The target was a DUF7674 domain-containing protein from Sphingobacteriaceae.

Target sequence: MNKINQDEIPDIISAEIPEIKREISELSRENLAGALQVVVSYIRDRITVHEIAKVIYSISLVGWIYNCGNERVKDLIENLFVRSFNGMRKLCSQYEWGLIEKRIPIKLLTVYTKQQY

Starting minibinder sequence: MAKRKSASEVFKAMRELMEAFDARLERAPAPGGSEEARRDARAKLQEELLDKMDKLLDEFRRAER

The two are predicted to dock like this:
Amino acid sequence: MNKINQDEIPDIISAEIPEIKREISELSRENLAGALQVVVSYIRDRITVHEIAKVIYSISLVGWIYNCGNERVKDLIENLFVRSFNGMRKLCSQYEWGLIEKRIPIKLLTVYTKQQY
Amino acid sequence: MAKRKSASEVFKAMRELMEAFDARLERAPAPGGSEEARRDARAKLQEELLDKMDKLLDEFRRAER
């Protein structure tokens, strides 16, 4: 399968996270940055209501998009999505973050760790 | 022989698993009825859910490139 282009990503997110499909549909197809911000907001909302499985699911989806994405997609995920992990962590209890952190896809976790250096 | 799931199939399976656990939460009243008992029951179900999701993610990660 060929690498995923940035204009395919909003449709993938809408298909795999139906709860935010409407918000994604309001964006232009090329607006990956906006789509990632919607996913970040969704994750933060799920943390506040303690739906940790949906958080892990959403991070895993973005990790897959990262693996399959071109360099622009990878850059946007690193600089928008992974940069948001600290904000997500602040909303979590130590127990909740432990559940999430151990399931972060390895390539995203590597980026996150380097950003903390 | 082991069948390799596509990413879409893995994510669909995880969504179905989460839906099944939501249904269990709706149908199973908390023993004793206290807020603490409800929180404990929900936490236990969530950890069970996460363990099952791990198995799906492990299949996916073996194919990672």
């Amino acid at each position: 399968m060929n690498k995923i282009n940035q204009d395919e990503i909003p449709d993938i997110i809408s298909a795999e996270i139906p709860e935010i499909k409407r918000e994604i549909s309001e964006l232009s197809r090329e607006n990956l940055a906006g789509a990632l911000q919607v996913v970040v907001s969704y994750i933060r909302d799920r943390i506040t209501v303690h739906e940790i499985a949906k958080v892990i699911y959403s991070i895993s989806l973005v990790g897959w998009i990262y693996n399959c994405g071109n360099e622009r997609v990878k850059d946007l995920i690193e600089n928008l999505f992974v940069r948001s992990f600290n904000g997500m962590r602040k909303l979590c209890s130590q127990y909740e973050w432990g559940l999430i952190e151990k399931r972060i896809p390895i390539k995203l976790l590597t980026v996150y760790t380097k950003q903390q250096y | 022989m082991a069948k390799r799931k596509s990413a879409s199939e893995v994510f669909k399976a995880m969504r179905e698993l989460m839906e099944a656990f939501d249904a269990r939460l709706e149908r199973a009243p908390a023993p004793g009825g206290s807020e603490e008992a409800r929180r404990d029951a929900r936490a236990k179900l969530q950890e069970e859910l996460l363990d099952k999701m791990d198995k799906l993610l492990d299949e996916f990660r073996r194919a990672e490139r």

All structures and binding effects described here came from calculation rather than experiment.

## Design 1: F11Y and R65Q

The changes F11Y and R65Q left predicted binding about the same. In the binder's first helix, F11 had packed against target Y57, S60, L61 and W64. Tyrosine kept the aromatic ring and added hydrogen bonds to S60 but lost contact with W64, perhaps an even trade. Position 65, at the binder's tail, made no lasting target contact with either side chain. The starting design remained the parent sequence, meaning the best so far and the basis for the next changes.

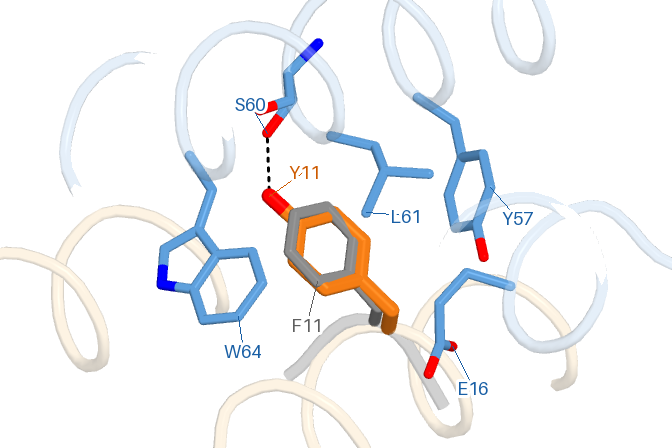
F11Y near target Y57, S60, L61 and W64, with the old side chain in gray, the new one in orange and target residues in blue. Each close-up shows one of several predicted models, with close polar atoms joined by dashes; the description keeps to bonds found in a majority of the models.

## Design 2: Q46L and L57R

Together, Q46L and L57R in the second helix were predicted to boost binding. Leucine gave up the glutamine's hydrogen bond to the backbone of target I52 but packed against both I52 and L99, a suitable setting for a nonpolar side chain. Binder L57 had only grazed target I56 and S60, and its replacement put a positive charge near target R103, normally an unfavorable arrangement. Elsewhere, binder D51 gained a salt bridge to R103 and binder E47 packed on target Y95. The leucine offered the simpler explanation, though neither change was tested alone. Both entered the parent sequence.

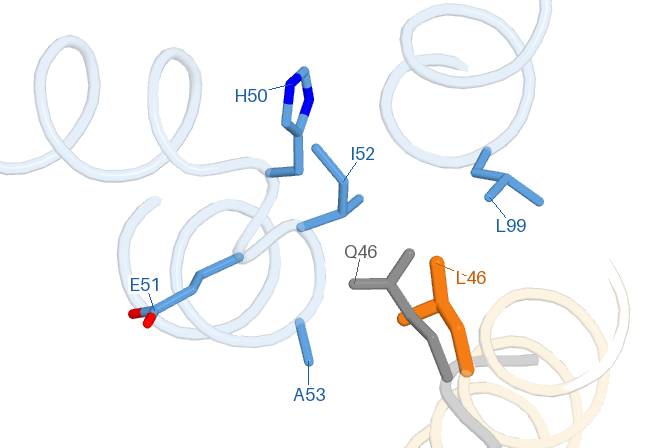
Q46L beside target I52, A53 and L99.

## Design 3: M18I and L49V

Combining M18I with L49V had a neutral predicted effect. In the first helix, isoleucine preserved the methionine's packing against target A53, K54 and Y57. In the second, the shorter valine only brushed target A53, where leucine had packed, suggesting that close contact from position 49 was dispensable. Neither change was kept.

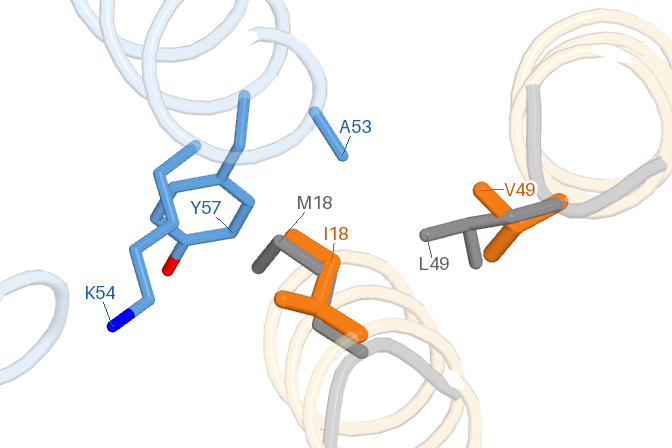
M18I and L49V with target A53, K54 and Y57.

## Design 4: L49D and D51N

L49D and D51N were strongly disfavored by the calculation. Aspartate 49 lost the packing against target A53, and the uncharged asparagine 51 lost the salt bridge to target R103. Binder L46 and E47 also stopped packing on target L99 and Y95, respectively, while binder R39 found new partners, including target E96. A charge beside the nonpolar A53 may have unsettled the second helix, although the two changes were not separated. The parent sequence stood.

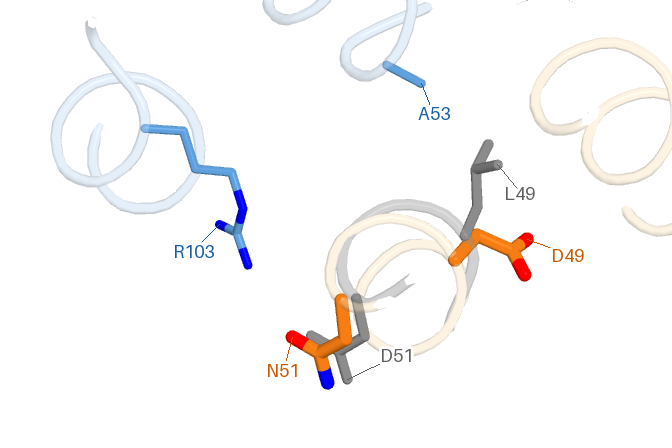
L49D and D51N with target A53 and R103.

## Design 5: M14A and M18F

With M14A and M18F in the first helix, affinity was expected to fall sharply. Yet alanine 14 still touched target Y57, and phenylalanine 18 still packed against target A53, K54 and Y57. Only the packing of binder E47 on target Y95 disappeared, so the contacts did little to explain the result. Alanine may have covered Y57 too thinly, or the rigid phenylalanine ring may have fitted poorly. The pair was discarded.

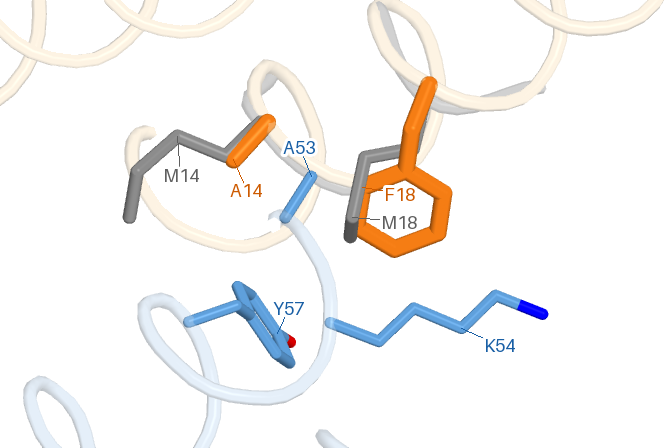
M14A and M18F beside target A53, K54 and Y57.

## Design 6: E47R and L49I

For E47R with L49I, the predicted effect was negative. Binder E47 had hydrogen-bonded to target Y95 and packed against it, whereas arginine scarcely reached that ring. Isoleucine 49 kept the contact with target A53. Binder D51 lost its salt bridge to target R103, although binder R57 gained a hydrogen bond to that residue's backbone. Since the similar valine had been tolerated at 49, the charge reversal at 47 was the likelier cause. Neither change was retained.

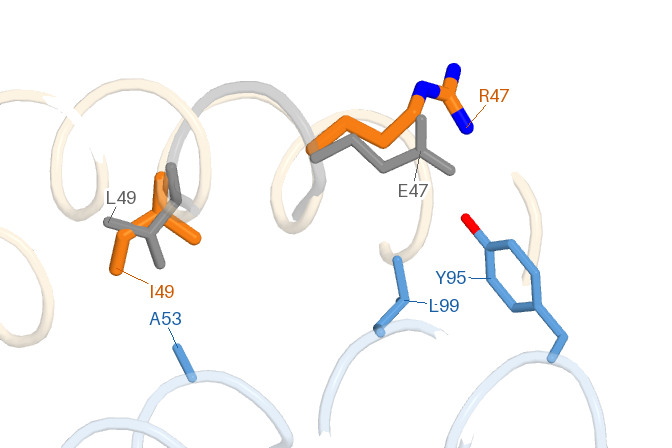
E47R and L49I with target A53, Y95 and L99.

## Design 7: M18I and L46E

Pairing M18I with L46E was predicted to diminish binding. Isoleucine 18 again preserved the methionine's contacts. Glutamate 46 hydrogen-bonded to the backbone of target I52 and A53 but lost the leucine's packing on target L99. New polar contacts elsewhere, including a salt bridge from binder D22 to target K54, did not rescue the design. Given the tolerance of M18I in design 3, this suggested that nonpolar packing served position 46 better than hydrogen bonding. The parent sequence was unchanged.

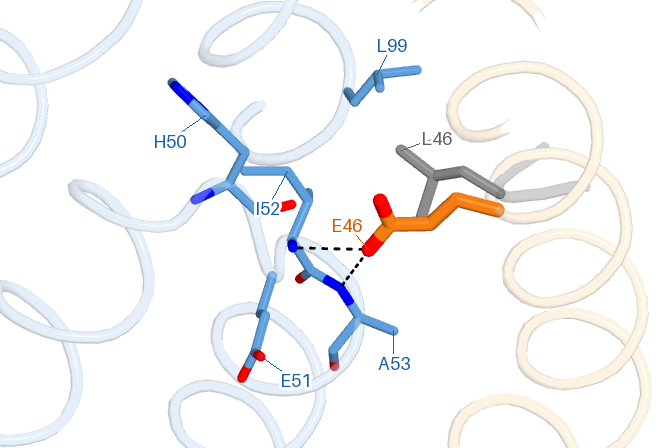
L46E near target I52, A53 and L99.

## Design 8: F11Y and L50V

F11Y combined with L50V had a strongly negative predicted effect. No reliable bound arrangement emerged, so the new contacts could not be read. In the parent sequence, L50 reached from the second helix to target A53, I56, L99 and R103. Because F11Y had been tolerated in design 1, albeit in the starting background, suspicion fell on valine, which may have been too short to span those residues. Both changes were dropped.

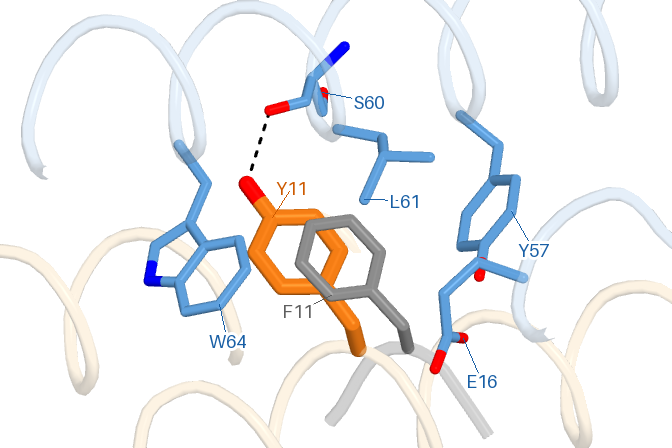
F11Y with target E16, Y57, S60, L61 and W64.

## Design 9: K3R and V10M

K3R and V10M, both in the first helix, were expected to enhance affinity. Neither original residue had made lasting contact with the target. Arginine 3 now packed against target M1, while methionine 10 still had no steady partner there. Nearby, binder R4 gained a salt bridge to target E8 and packing on target W64, and binder S8 hydrogen-bonded to target E16. The benefit may thus have been indirect, through better seating of the start of the helix, and could not be assigned to either change. Both were carried into the parent sequence.

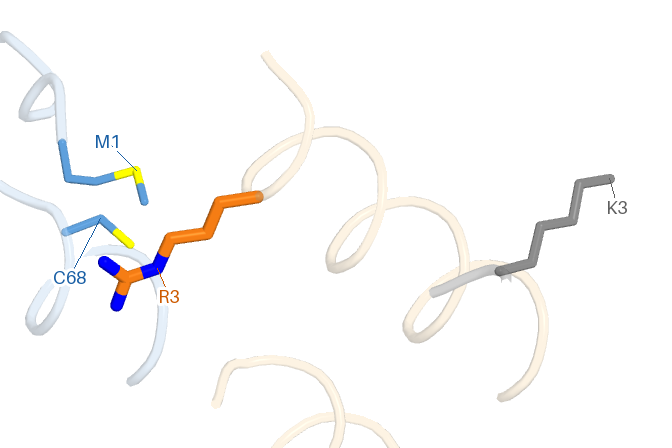
K3R near target M1 and C68, with the previous binder overlaid on the new pose.

## Design 10: L17A and M18I

The calculation neither favored nor disfavored L17A with M18I. Position 17 in the first helix had no persistent target contact before or after, which probably explained why it could be trimmed. Isoleucine 18 still packed on target A53, K54 and Y57. The parent sequence stayed as it was.

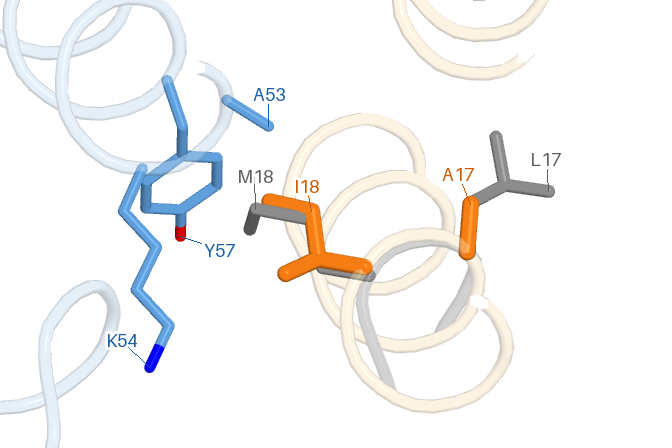
L17A and M18I with target A53, K54 and Y57.

## Design 11: S8A and D51A

Introducing S8A and D51A made little difference to expected affinity. The alanines removed the hydrogen bond from binder S8 to target E16 and the salt bridge from binder D51 to target R103. Binder R3 also left target M1. These contacts therefore appeared optional, perhaps because polar groups can be satisfied by water instead. The result also pointed to L49D, more than the lost salt bridge, as the problem in design 4. The alanines were not adopted.

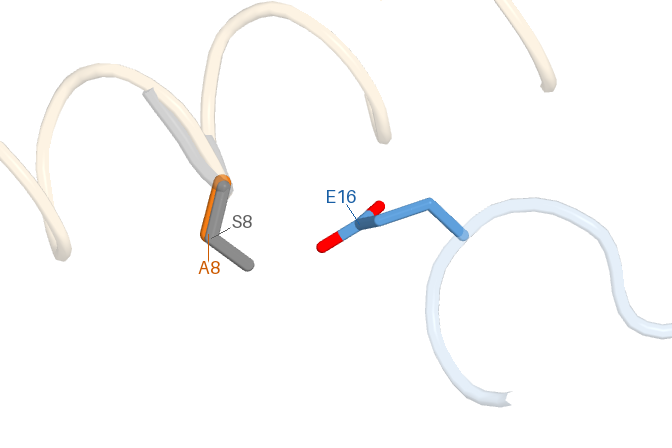
S8A beside target E16.

## Design 12: R15Y and F60I

R15Y together with F60I was expected to reduce affinity. In the first helix, R15 had formed a salt bridge with target E16 and a hydrogen bond with target Y57. Tyrosine packed on target P18 and Y57 but made neither polar interaction, although binder K12 picked up a salt bridge to E16. Late in the second helix, isoleucine 60 only grazed target W64, against which the phenylalanine ring had packed. Either loss could have mattered, and the pair was set aside.

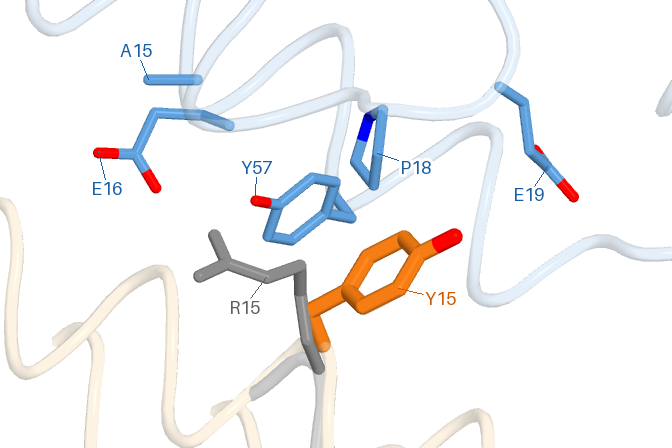
R15Y near target E16, P18 and Y57.

## Design 13: M18I and K55A

Predicted binding held steady with M18I and K55A. Isoleucine again stood in for methionine against target A53, K54 and Y57. Position 55, in the second helix, did not engage the target as lysine or alanine, so its charge seemed unimportant to the interface. Neither change was carried forward.

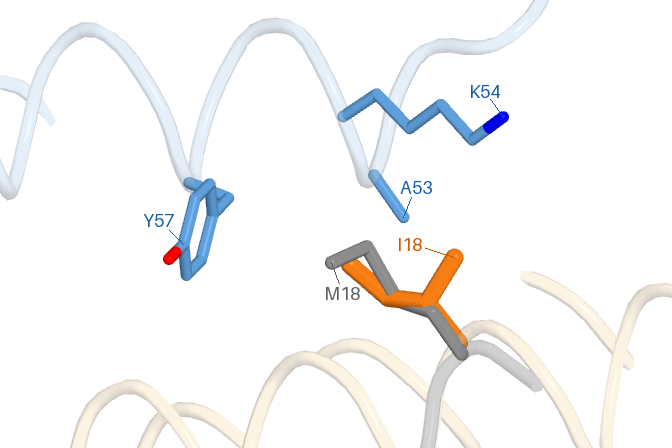
M18I against target A53, K54 and Y57.

## Design 14: M18I and A43I

When M18I was paired with A43I, the predicted effect was negligible. The contacts at 18 were preserved. In the second helix, binder A43 had packed on target Y95, but isoleucine made only glancing contact, so its extra bulk brought no extra packing. The parent sequence was retained.

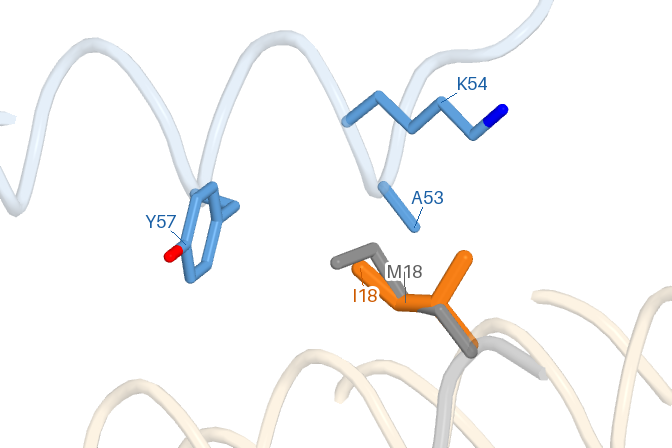
M18I and the target residues A53, K54 and Y57.

## Design 15: M1H and M14I

M1H and M14I left expected affinity essentially unchanged. At the binder's N-terminus, histidine brushed target N2, where methionine had no lasting contact. Isoleucine 14 maintained the packing on target Y57, suggesting that another sizeable nonpolar residue could do the methionine's job. Binder M53 gained contact with target A53, while binder R3 lost target M1. The changes were not kept.

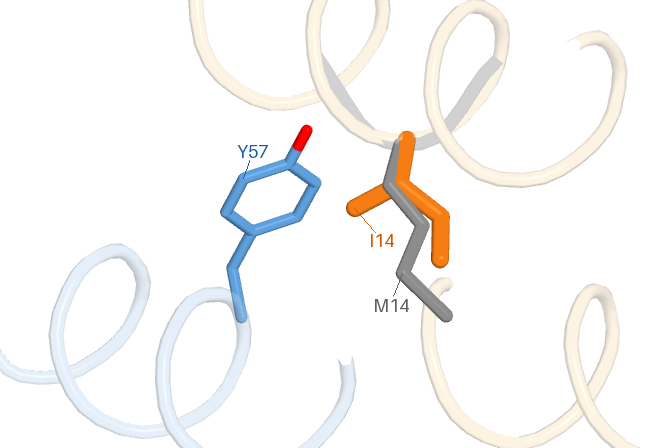
M14I beside target Y57.

## Design 16: F11T and D54E

The pair F11T and D54E was predicted to diminish binding greatly. The calculation could not place the binder with confidence. Threonine is small and polar, and probably could not replace the ring that had lain among target Y57, S60, L61 and W64. Binder D54, in the second helix, had packed against target R103 and formed a salt bridge with it. Glutamate retained the charge, making it the milder change, though its extra length may also have mattered. The parent sequence stood.

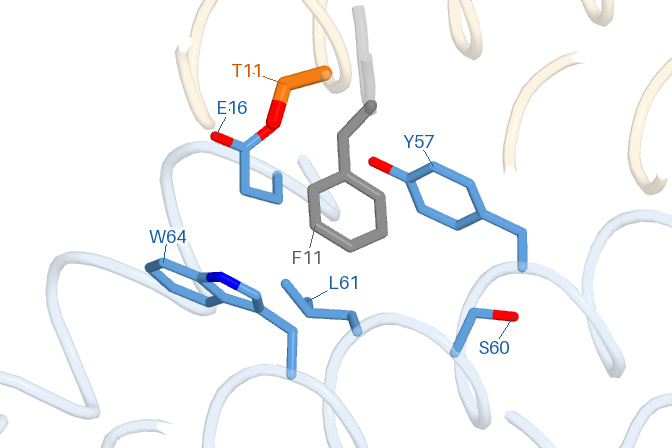
F11T among target Y57, S60, L61 and W64, with the variant overlaid on the parent's pose.

## Design 17: F11V and D54Y

The calculation heavily disfavored F11V with D54Y. Again, no dependable complex was modelled. Valine was nonpolar but much smaller than phenylalanine, and tyrosine 54 removed the charge that had paired with target R103. Along with design 16, this suggested a need for a large ring at 11, but both designs also altered 54, leaving the cause unresolved. Neither change was accepted.

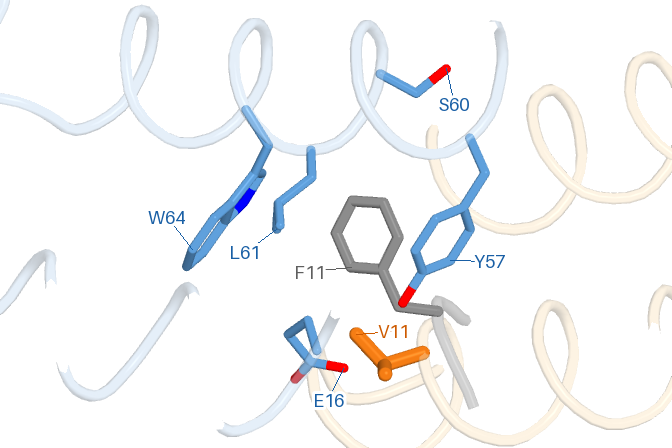
F11V near target Y57, S60, L61 and W64, with the variant superposed on the parent's pose.

## Design 18: M18V and L50E

M18V and L50E were expected to reduce affinity substantially. Valine 18 kept target A53 and K54 but no longer reached Y57. Glutamate 50 still touched target I56 and L99 and formed a salt bridge with target K102, but lost A53 and R103. Binder D51 lost its salt bridge to R103, binder D54 its packing on that residue, and binder R4 its packing on target W64. A charge in this largely nonpolar patch plausibly disturbed the interface, though the shorter residue at 18 may have contributed. Both changes were rejected.

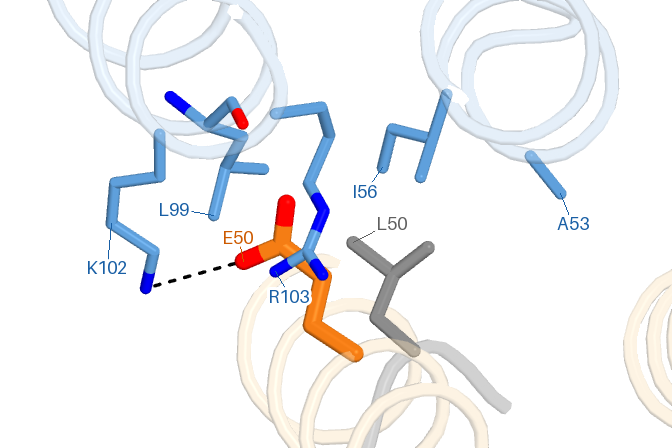
L50E with target A53, I56, L99, K102 and R103.

## What the predictions favored

The best sequence overall was design 9, which carried K3R, V10M, Q46L and L57R. It had a confidently modelled interface and was predicted to bind better than the starting design.

Final sequence: MARRKSASEMFKAMRELMEAFDARLERAPAPGGSEEARRDARAKLLEELLDKMDKLRDEFRRAER

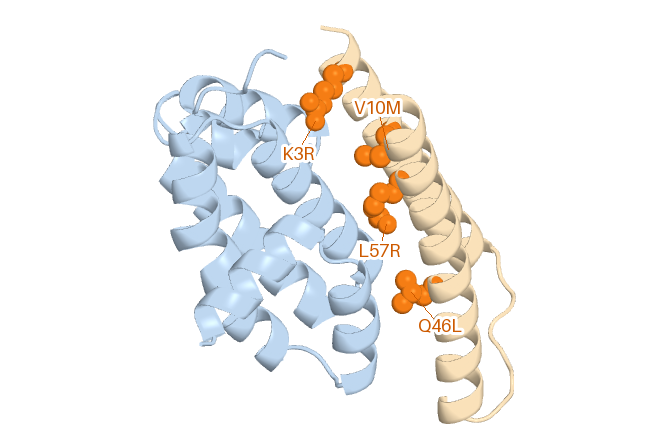
The final complex, with the target in pale blue, the binder in pale orange and side chains that differ from the start as orange spheres.

Because changes came in pairs, preferences at single positions remained inferences. On the binder's first helix, the predictions favored an aromatic ring at 11 against target Y57, S60, L61 and W64, and methionine or isoleucine at 14 and 18 to cover target Y57. On the second, they favored leucine at 46 and 50 against the nonpolar patch formed by target I52, A53, I56 and L99, with a nonpolar residue at 49 and phenylalanine at 60 against target W64.

Around this packing, the favored design retained binder R15 for target E16 and Y57, binder E47 for target Y95, and binder D54 for target R103. Arginine at 3 and methionine at 10 were favored as a pair, while binder positions 1, 8, 17, 43, 51, 55 and 65 tolerated the substitutions tried.

The predictions argued against acidic residues at binder positions 46, 49 and 50, a charge reversal at 47, small side chains at 11, 14 or 50, and phenylalanine or valine at 18. New hydrogen bonds and salt bridges generally did not compensate in designs that gave up central nonpolar packing.